Scientist: How does an antibody grip a surface where acidic and basic side chains crowd around small hydrophobic patches? Burying a charge costs energy unless a partner replaces the water around it. This site belongs to an ArsR family transcriptional regulator from the TACK group.

The target sequence is: MSNSFLENPENEIEVLMGDIVRVLGLLLGRLWLSELCSEVSAFRTSLGRPQDFSEKDLKNAIKRLEDLKIVSVEEGLRATFGAPEQDFLVGLNVAVPIIEFLSKDEDVKRYRLLLKGS

The starting antibody Fv is: VH: EVQLVESGGGLVQPGGSLRLSCAASGFTVKRSNMHWVRQAPGKGLEWVAYIYALMSTIDYADSVKGRFTISADTSKNTAYLQMNSLRAEDTAVYYCAREGDASPDVLGIYLEYWGQGTLVTVSS VL: DIQMTQSPSSLSASVGDRVTITCRASQDISSYLAWYQQKPGKAPKLLIYSASTLQSGVPSRFSGSGSGTDFTLTISSLQPEDFATYYCQQGYSPHLTFGQGTKVEIK

The two are predicted to dock like this:
């Protein structure tokens, strides 16, 4: 299976798809959409990259990843300090090609170093 | 078997309203990108709108923004196009379509399944 | 919006002829282009996606090529059932746009 958006993205949505996969792989494999938006922004910022995406862009990228069977999306209630809030749980579907890619990925390696050095 | 059946077309006066339905079978509307595409008599295809109902992702062509509303009732597996403030130039056959799924080497948007279309005529 | 320009707007050809239709995008769209066939009174039918990938069930006489801004649909040996109008469509942006169409008439 070729996942060309990870190495050779053609547009901003494909760049964002790659960022989502990297963040999910780094951070437990499952995140709420609201958390994922924040974590992708932090990932880009830590690597010195623009945070110029909308929530619509993020959702478009997630849809494409779901079509590829790389992520799964489920509705749910996220715990808050107040009432639980409706949200979407985005989970990375574990597959050998994705795990192998992430183990060699330079962005993932660099971000891990930044997290440890903090 | 994937099927899409449009309904709700008809004759309406300018300024009027009409709601189109797209009943789907063989797949789940909730998790699909659903589109409306129209074709004026003797003219080409014009994209109108899409919806991804699960996360409420919606967009419209500039020509219909503010007048048309796309929606879905996931319990009925049906997409809708509410058309308000209709104009003569909205006269067209309206098709609903489902995007083909992305695959490892196919990330562009394409419309794999189409309904038969429903005619909307806006005339005095 | 990305403009798609088809050429020619119409053509006449005989059974067995090689037919070529071109489509030009107003910006680089990678290979994110689809081709549709539409017969009178019918819905469009997908022929080709990703510029060159043939949809299941479409005869192998249809082929597509190109990337970037210039794309071509070729029918290698025109058949009577290929009388139709053909549309290209960019799928690079969610705001989909179509070419104006090419009507193929069989003499």
């Amino acid at each position: 299976m070729s996942n060309s958006f990870l190495e050779n993205p053609e547009n901003e949505i494909e760049v964002l798809m790659g960022d989502i996969v990297r963040v999910l792989g780094l951070l437990l494999g499952r995140l709420w959409l609201s958390e994922l938006c924040s974590e992708v922004s932090a990932f880009r910022t830590s690597l010195g990259r623009p945070q110029d995406f909308s929530e619509k862009d993020l959702k478009n990228a997630i849809k494409r990843l779901e079509d590829l069977k790389i992520v799964s999306v489920e509705e749910g209630l996220r715990a808050t300090f107040g009432a639980p809030e409706q949200d979407f749980l985005v989970g990375l579907n574990v597959a050998v090609p994705i795990i192998e890619f992430l183990s060699k990925d330079e962005d993932v390696k660099r971000y891990r170093l930044l997290l440890k050095g903090s | 078997e994937v099927q899409l059946v449009e309904s709700g077309g008809g004759l309406v006066q300018p300024g009027g309203s009409l709601r189109l339905s797209c009943a789907a079978s063989g797949f789940t509307v909730k998790r699909s990108n659903m589109h409306w595409v129209r074709q004026a008599p003797g003219k080409g295809l014009e994209w109108v709108a899409y919806i991804y109902a699960l996360m409420s992702t919606i967009d419209y062509a500039d020509s219909v923004k503010g007048r048309f509303t796309i929606s879905a009732d996931t319990s009925k597996n049906t997409a809708y196009l509410q058309m308000n403030s209709l104009r003569a130039e909205d006269t067209a056959v309206y098709y609903c379509a489902r995007e083909g799924d992305a695959s490892p080497d196919v990330l562009g948007i394409y419309l794999e399944y189409w309904g038969q279309g429903t005619l909307v005529t806006v005339s005095s | 919006d990305i403009q798609m320009t088809q050429s020619p707007s119409s053509l006449s050809a005989s059974v067995g002829d090689r037919v070529t239709i071109t489509c030009r995008a107003s910006q680089d769209i990678s290979s994110y282009l689809a081709w549709y066939q539409q017969k009178p009174g019918k819905a469009p039918k997908l022929l080709i996606y990703s510029a060159s990938t043939l949809q299941s069930g479409v005869p192998s006489r249809f082929s597509g090529s190109g990337s970037g801004t210039d794309f071509t649909l070729t029918i290698s040996s025109l058949q009577p059932e290929d009388f139709a109008t053909y549309y290209c469509q960019q799928g690079y942006s969610p705001h989909l746009t179509f070419g104006q169409g090419t009507k193929v008439e069989i003499k």

Colleague: The structures and binding effects we discuss are all computed, and none is measured. Numbering runs sequentially along each chain. Antibody residues are marked heavy-chain or light-chain, and the rest belong to the target.

Scientist: What comes of changing heavy-chain tyrosine 50 to tryptophan and threonine 57 to aspartate?

Colleague: In CDR-H2, the tyrosine hydrogen-bonds to target Asn60, while the threonine grazes Lys56, Lys59 and Asn60. The variant ranks far worse than the start, with no reliable binding pose. Aspartate looks suited to those lysines, but the bulkier tryptophan may disrupt the hydrogen bond. Either mutation could be responsible.

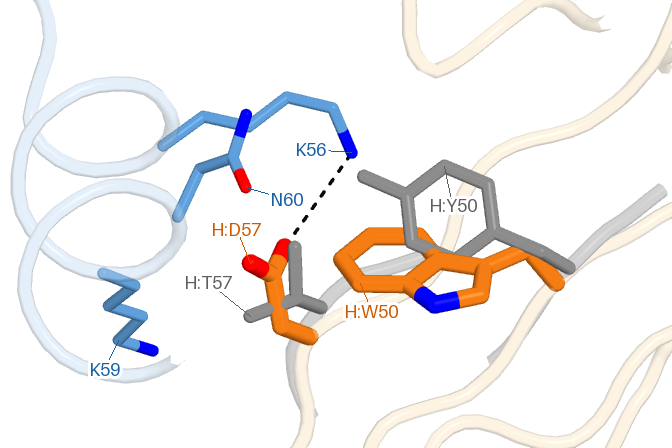
Heavy-chain tyrosine 50 to tryptophan and threonine 57 to aspartate, with old side chains gray, new ones orange, and target Lys56, Lys59 and Asn60 blue. Dashes in these pictures mark polar contacts in a single prediction; the text goes by what most predictions agree on, which may be fewer bonds.

Scientist: And heavy-chain methionine 55 to phenylalanine?

Colleague: This CDR-H2 methionine lies against target Lys59, Ile62 and Phe88, and its backbone hydrogen-bonds to Lys59. Computed binding goes up, so this becomes the parent sequence, the best so far and the basis for comparison. Phenylalanine keeps those contacts and adds Leu33 and Val73, probably because its broad ring fills the hydrophobic patch more fully. Elsewhere, light-chain Tyr92 gains a hydrogen bond to the Glu10 backbone, heavy-chain Tyr52 loses its bond to Glu66, and heavy-chain Leu54 leaves Val73.

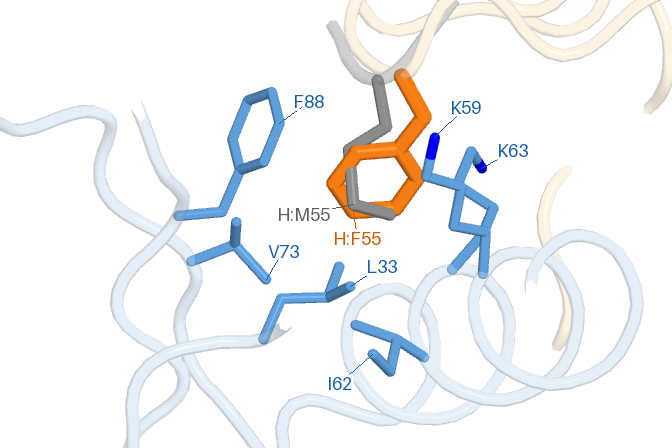
Heavy-chain methionine 55 to phenylalanine, among target Leu33, Lys59, Ile62, Val73 and Phe88.

Scientist: What about its neighbor, heavy-chain leucine 54 to serine?

Colleague: The leucine rests against target Glu75 and Phe88. Predicted affinity falls sharply, and no dependable pose emerges. Serine is probably too small and polar to cover Phe88 as leucine does.

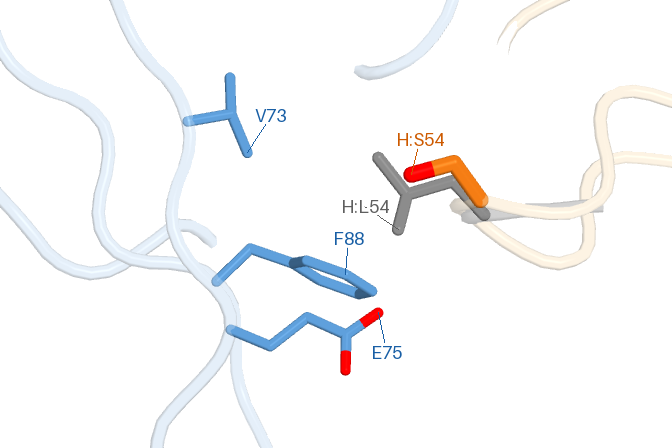
Heavy-chain leucine 54 to serine, beside target Val73, Glu75 and Phe88.

Scientist: Suppose we combine heavy-chain leucine 54 to tyrosine with phenylalanine 55 to leucine.

Colleague: Between them, the old residues cover target Leu33, Lys59, Ile62, Val73, Glu75 and Phe88. This variant ranks far worse, and its placement is uncertain. Moving the aromatic ring along the loop may crowd one spot and underfill the other, though the effects cannot be separated.

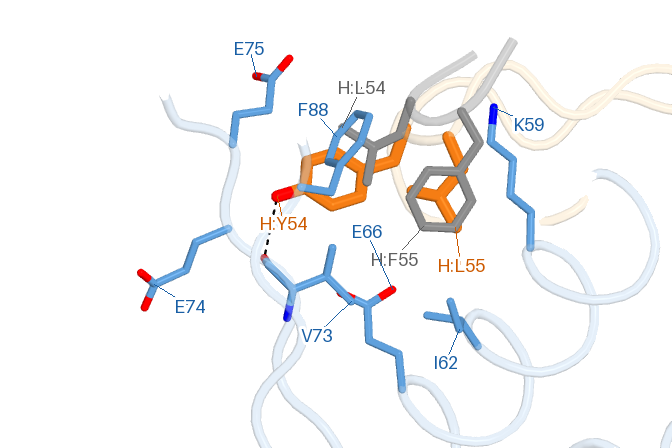
Heavy-chain leucine 54 to tyrosine and phenylalanine 55 to leucine, near target Ile62, Val73, Glu75 and Phe88.

Scientist: How does light-chain glycine 91 to tyrosine fare?

Colleague: That CDR-L3 glycine has no lasting contact with the target. The mutation is predicted to be tolerated, ranking about level, and is not kept. Tyrosine finds no stable partner either, which may explain why. Around target Asp67, heavy-chain Asp101 loses contact and heavy-chain Ala102 loses its hydrogen bond, while heavy-chain Glu99 becomes the nearby like charge.

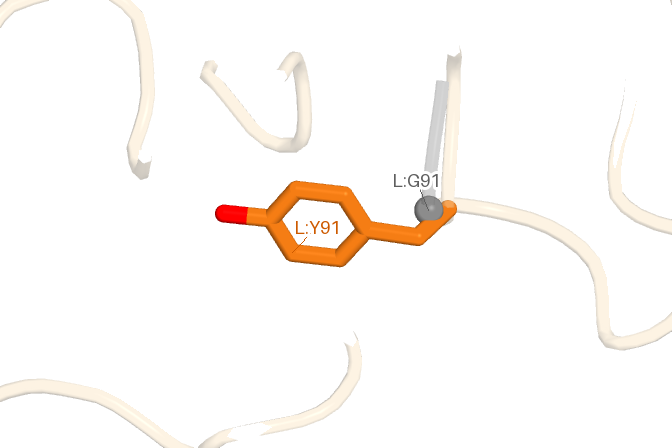
Light-chain glycine 91 to tyrosine, with no target residue near enough to show.

Scientist: What happens with heavy-chain phenylalanine 55 to tyrosine plus leucine 107 to tyrosine?

Colleague: The phenylalanine occupies the hydrophobic patch. The leucine, in CDR-H3, touches target Glu14 and makes a backbone hydrogen bond to Arg64. The pair is computed to be strongly unfavorable, leaving no trustworthy pose. A buried hydroxyl at the first position or excess bulk at the second could account for it.

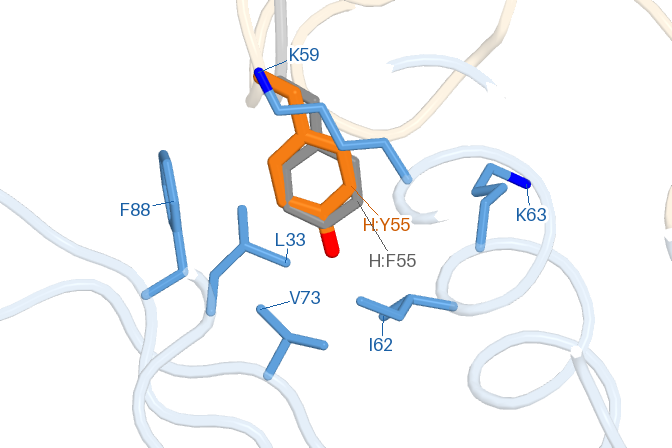
Heavy-chain phenylalanine 55 to tyrosine, with target Leu33, Lys59, Ile62, Val73 and Phe88.

Scientist: And heavy-chain serine 103 to tryptophan with light-chain tyrosine 92 to arginine?

Colleague: The CDR-H3 serine only brushes target Leu68. The CDR-L3 tyrosine bonds to the Glu10 backbone and leans on Asn11. Computed binding goes down steeply, and the complex has no well-defined arrangement. Tryptophan may not fit, or arginine may fail to replace the tyrosine's contacts despite the acid nearby.

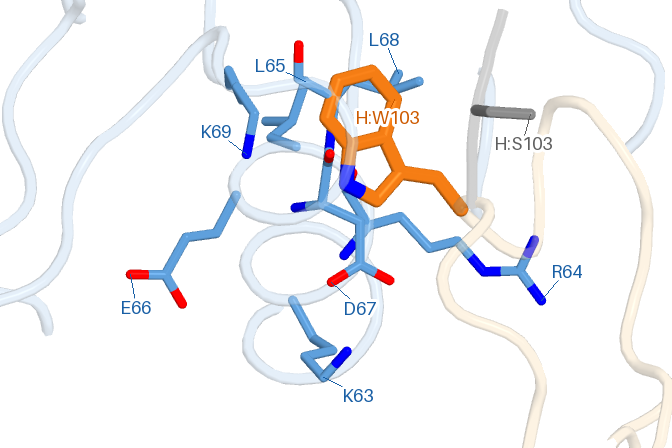
Heavy-chain serine 103 to tryptophan, overlaid on the parent's pose near target Arg64, Asp67 and Leu68.

Scientist: What does heavy-chain alanine 102 to arginine do?

Colleague: This CDR-H3 alanine sits against target Asp67 and hydrogen-bonds to it through the backbone. The mutation is predicted to be severely damaging. There is no credible pose to inspect, but a long side chain may simply lack room. An opposite charge nearby helps only if the geometry allows pairing.

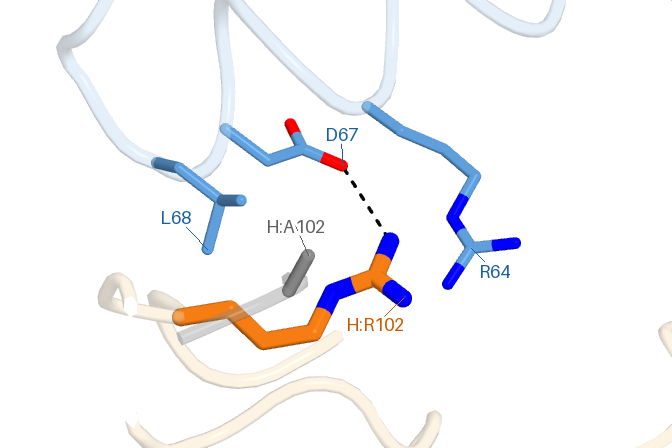
Heavy-chain alanine 102 to arginine, beside target Arg64, Asp67 and Leu68.

Scientist: How about heavy-chain arginine 31 to asparagine?

Colleague: From CDR-H1, the arginine forms a salt bridge with target Glu66 and a hydrogen bond to the Val73 backbone. Predicted affinity falls a long way. Asparagine merely skims Lys63, and heavy-chain Phe55 loses touch with Leu33. The shorter, neutral residue apparently lacks the reach and charge to anchor this loop.

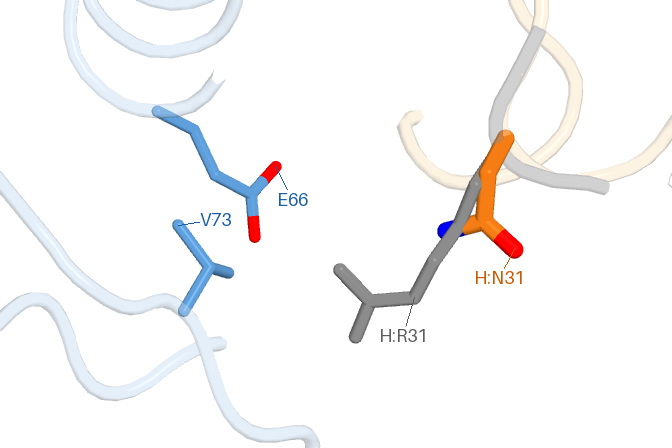
Heavy-chain arginine 31 to asparagine, with target Glu66 and Val73.

Scientist: What about light-chain tyrosine 32 to lysine together with proline 94 to threonine?

Colleague: The CDR-L1 tyrosine lies against target Glu10 and hydrogen-bonds to Glu14, while the CDR-L3 proline makes no consistent contact. The variant ranks better, and both mutations enter the parent sequence. Lysine forms salt bridges with Glu10 and Glu14, whereas threonine just grazes Asn60. Charge pairing is the likelier explanation, but no variant isolates it.

Packing also grows, with heavy-chain Ala102 meeting Arg64 and heavy-chain Leu107 reaching Phe5 and Met17. That leucine gives up its backbone bond to Arg64, and light-chain Ser30 loses its hydrogen bond to Glu10.

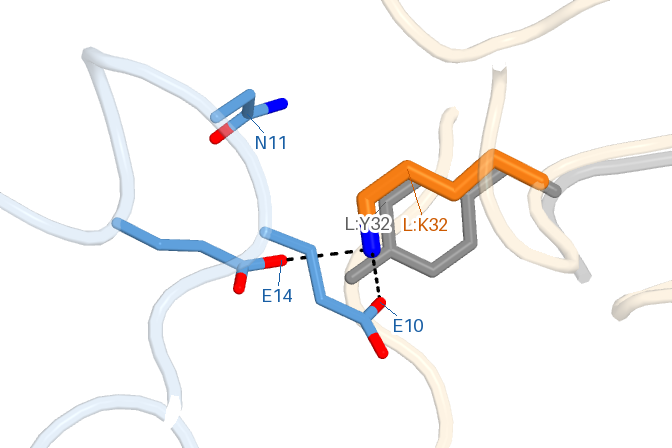
Light-chain tyrosine 32 to lysine, facing target Glu10, Asn11 and Glu14.

Scientist: And heavy-chain methionine 34 to isoleucine with serine 103 to threonine?

Colleague: The CDR-H1 methionine has no persistent target contact, and the serine lightly touches Leu68. The variant ranks far worse, without a reliable pose. The contacts do not explain this. Both replacements branch near the backbone, which might disturb the loops.

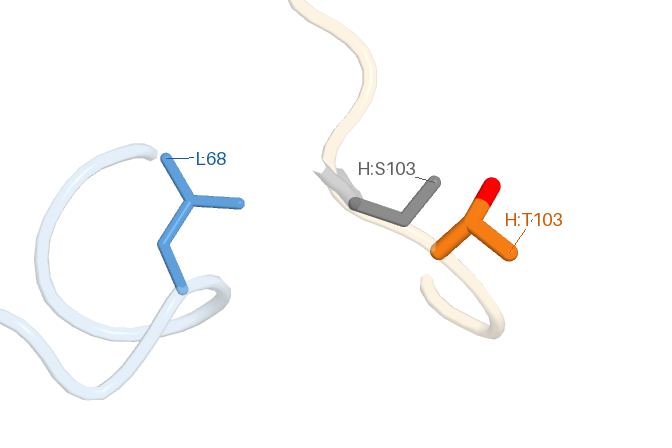
Heavy-chain serine 103 to threonine, overlaid on the parent's pose beside target Leu68.

Scientist: How does heavy-chain phenylalanine 55 to leucine fare alongside light-chain lysine 32 to arginine?

Colleague: The ring fills the patch around target Ile62 and Phe88, and the lysine pairs with Glu10 and Glu14. Computed binding goes down greatly, and the pose is unresolved. Hydrophobicity and charge are preserved, so shape probably matters at one site or both. This leucine also appears in an earlier unfavorable pair, but never alone.

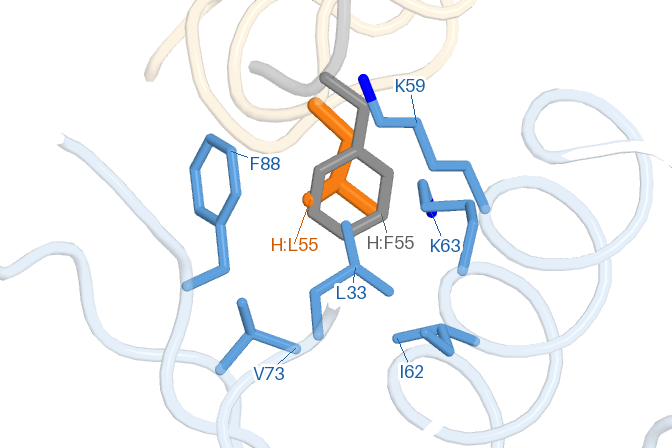
Heavy-chain phenylalanine 55 to leucine, among target Leu33, Lys59, Ile62, Val73 and Phe88.

Scientist: What follows from heavy-chain leucine 54 to lysine and aspartate 101 to arginine?

Colleague: The leucine contacts target Glu75 and Phe88, and the CDR-H3 aspartate sits against Asp67 despite their like charges. The combination is computed to be highly unfavorable. The antibody shifts, and neither new residue holds a steady contact. Heavy-chain Lys30 loses its salt bridge to Glu75, and heavy-chain Arg31 loses Glu66 and Val73. Any relief of repulsion seems outweighed by these losses.

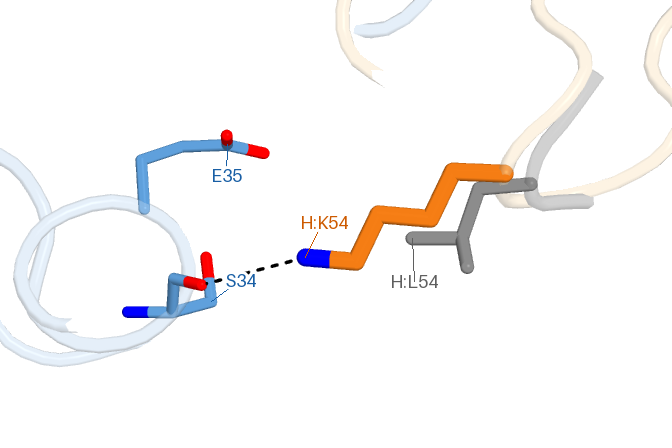
Heavy-chain leucine 54 to lysine, with the parent antibody overlaid on the variant's pose near target Ser34 and Glu35.

Scientist: Consider heavy-chain tyrosine 50 to histidine plus leucine 107 to histidine.

Colleague: The tyrosine bonds to target Asn60, and the leucine now nestles among Phe5, Glu14, Met17 and Leu68. These mutations are predicted to be very damaging, and no convincing pose results. Histidine may be too short for the first role, too polar for the second, or both.

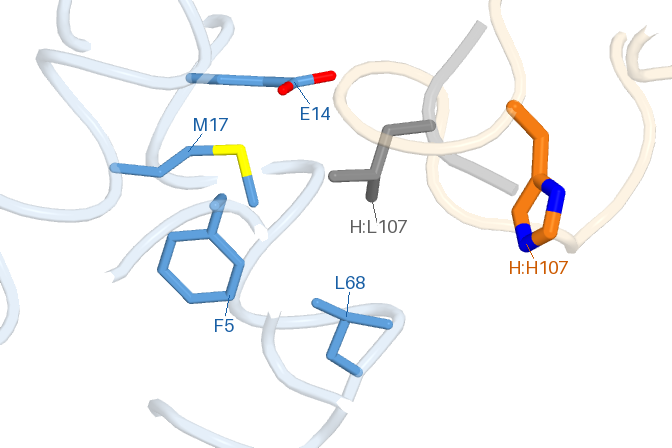
Heavy-chain leucine 107 to histidine, overlaid on the parent's pose with target Phe5, Glu14, Met17 and Leu68.

Scientist: And heavy-chain isoleucine 58 to threonine?

Colleague: This CDR-H2 residue hydrogen-bonds through its backbone to target Lys56. Predicted affinity is essentially unchanged, and the parent sequence stays. Threonine makes the same bond, which presumably depends little on the side chain.

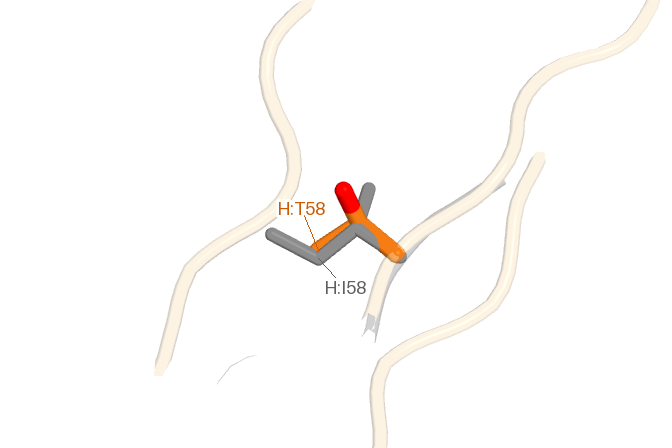
Heavy-chain isoleucine 58 to threonine, with no target residue close enough to draw.

Scientist: Which design is best overall?

Colleague: It carries heavy-chain methionine 55 to phenylalanine, with light-chain tyrosine 32 to lysine and proline 94 to threonine. It ranks far better than the start, and its interface is predicted with confidence.

Its sequence is: VH: EVQLVESGGGLVQPGGSLRLSCAASGFTVKRSNMHWVRQAPGKGLEWVAYIYALFSTIDYADSVKGRFTISADTSKNTAYLQMNSLRAEDTAVYYCAREGDASPDVLGIYLEYWGQGTLVTVSS VL: DIQMTQSPSSLSASVGDRVTITCRASQDISSKLAWYQQKPGKAPKLLIYSASTLQSGVPSRFSGSGSGTDFTLTISSLQPEDFATYYCQQGYSTHLTFGQGTKVEIK

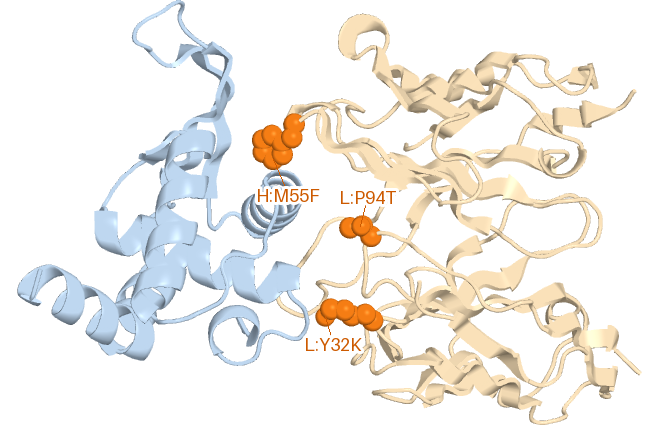
The whole final complex, with the target pale blue, the antibody pale orange, and side chains that differ from the start as orange spheres.

Scientist: So what does this target want from a binder?

Colleague: The predictions favor phenylalanine at heavy-chain 55 on the patch formed by target Leu33, Ile62, Val73 and Phe88, with hydrophobic heavy-chain Leu54 beside it. They also favor long, positive heavy-chain Arg31 at Glu66 and small heavy-chain Ala102 against Asp67. Single mutations support each of these.

Paired mutations suggest, less firmly, light-chain Lys32 for Glu10 and Glu14, heavy-chain Tyr50 for Asn60, and nonpolar heavy-chain Leu107 for Phe5 and Met17. Heavy-chain Lys30 and Asp59 supply modelled salt bridges to Glu75 and Lys56, though neither is varied. Heavy-chain 58 and light-chain 91 appear to allow some freedom.

The predictions argue against trading hydrophobic packing for polar groups, enlarging the contact residues of CDR-H3, or adding a charge solely because its opposite lies nearby.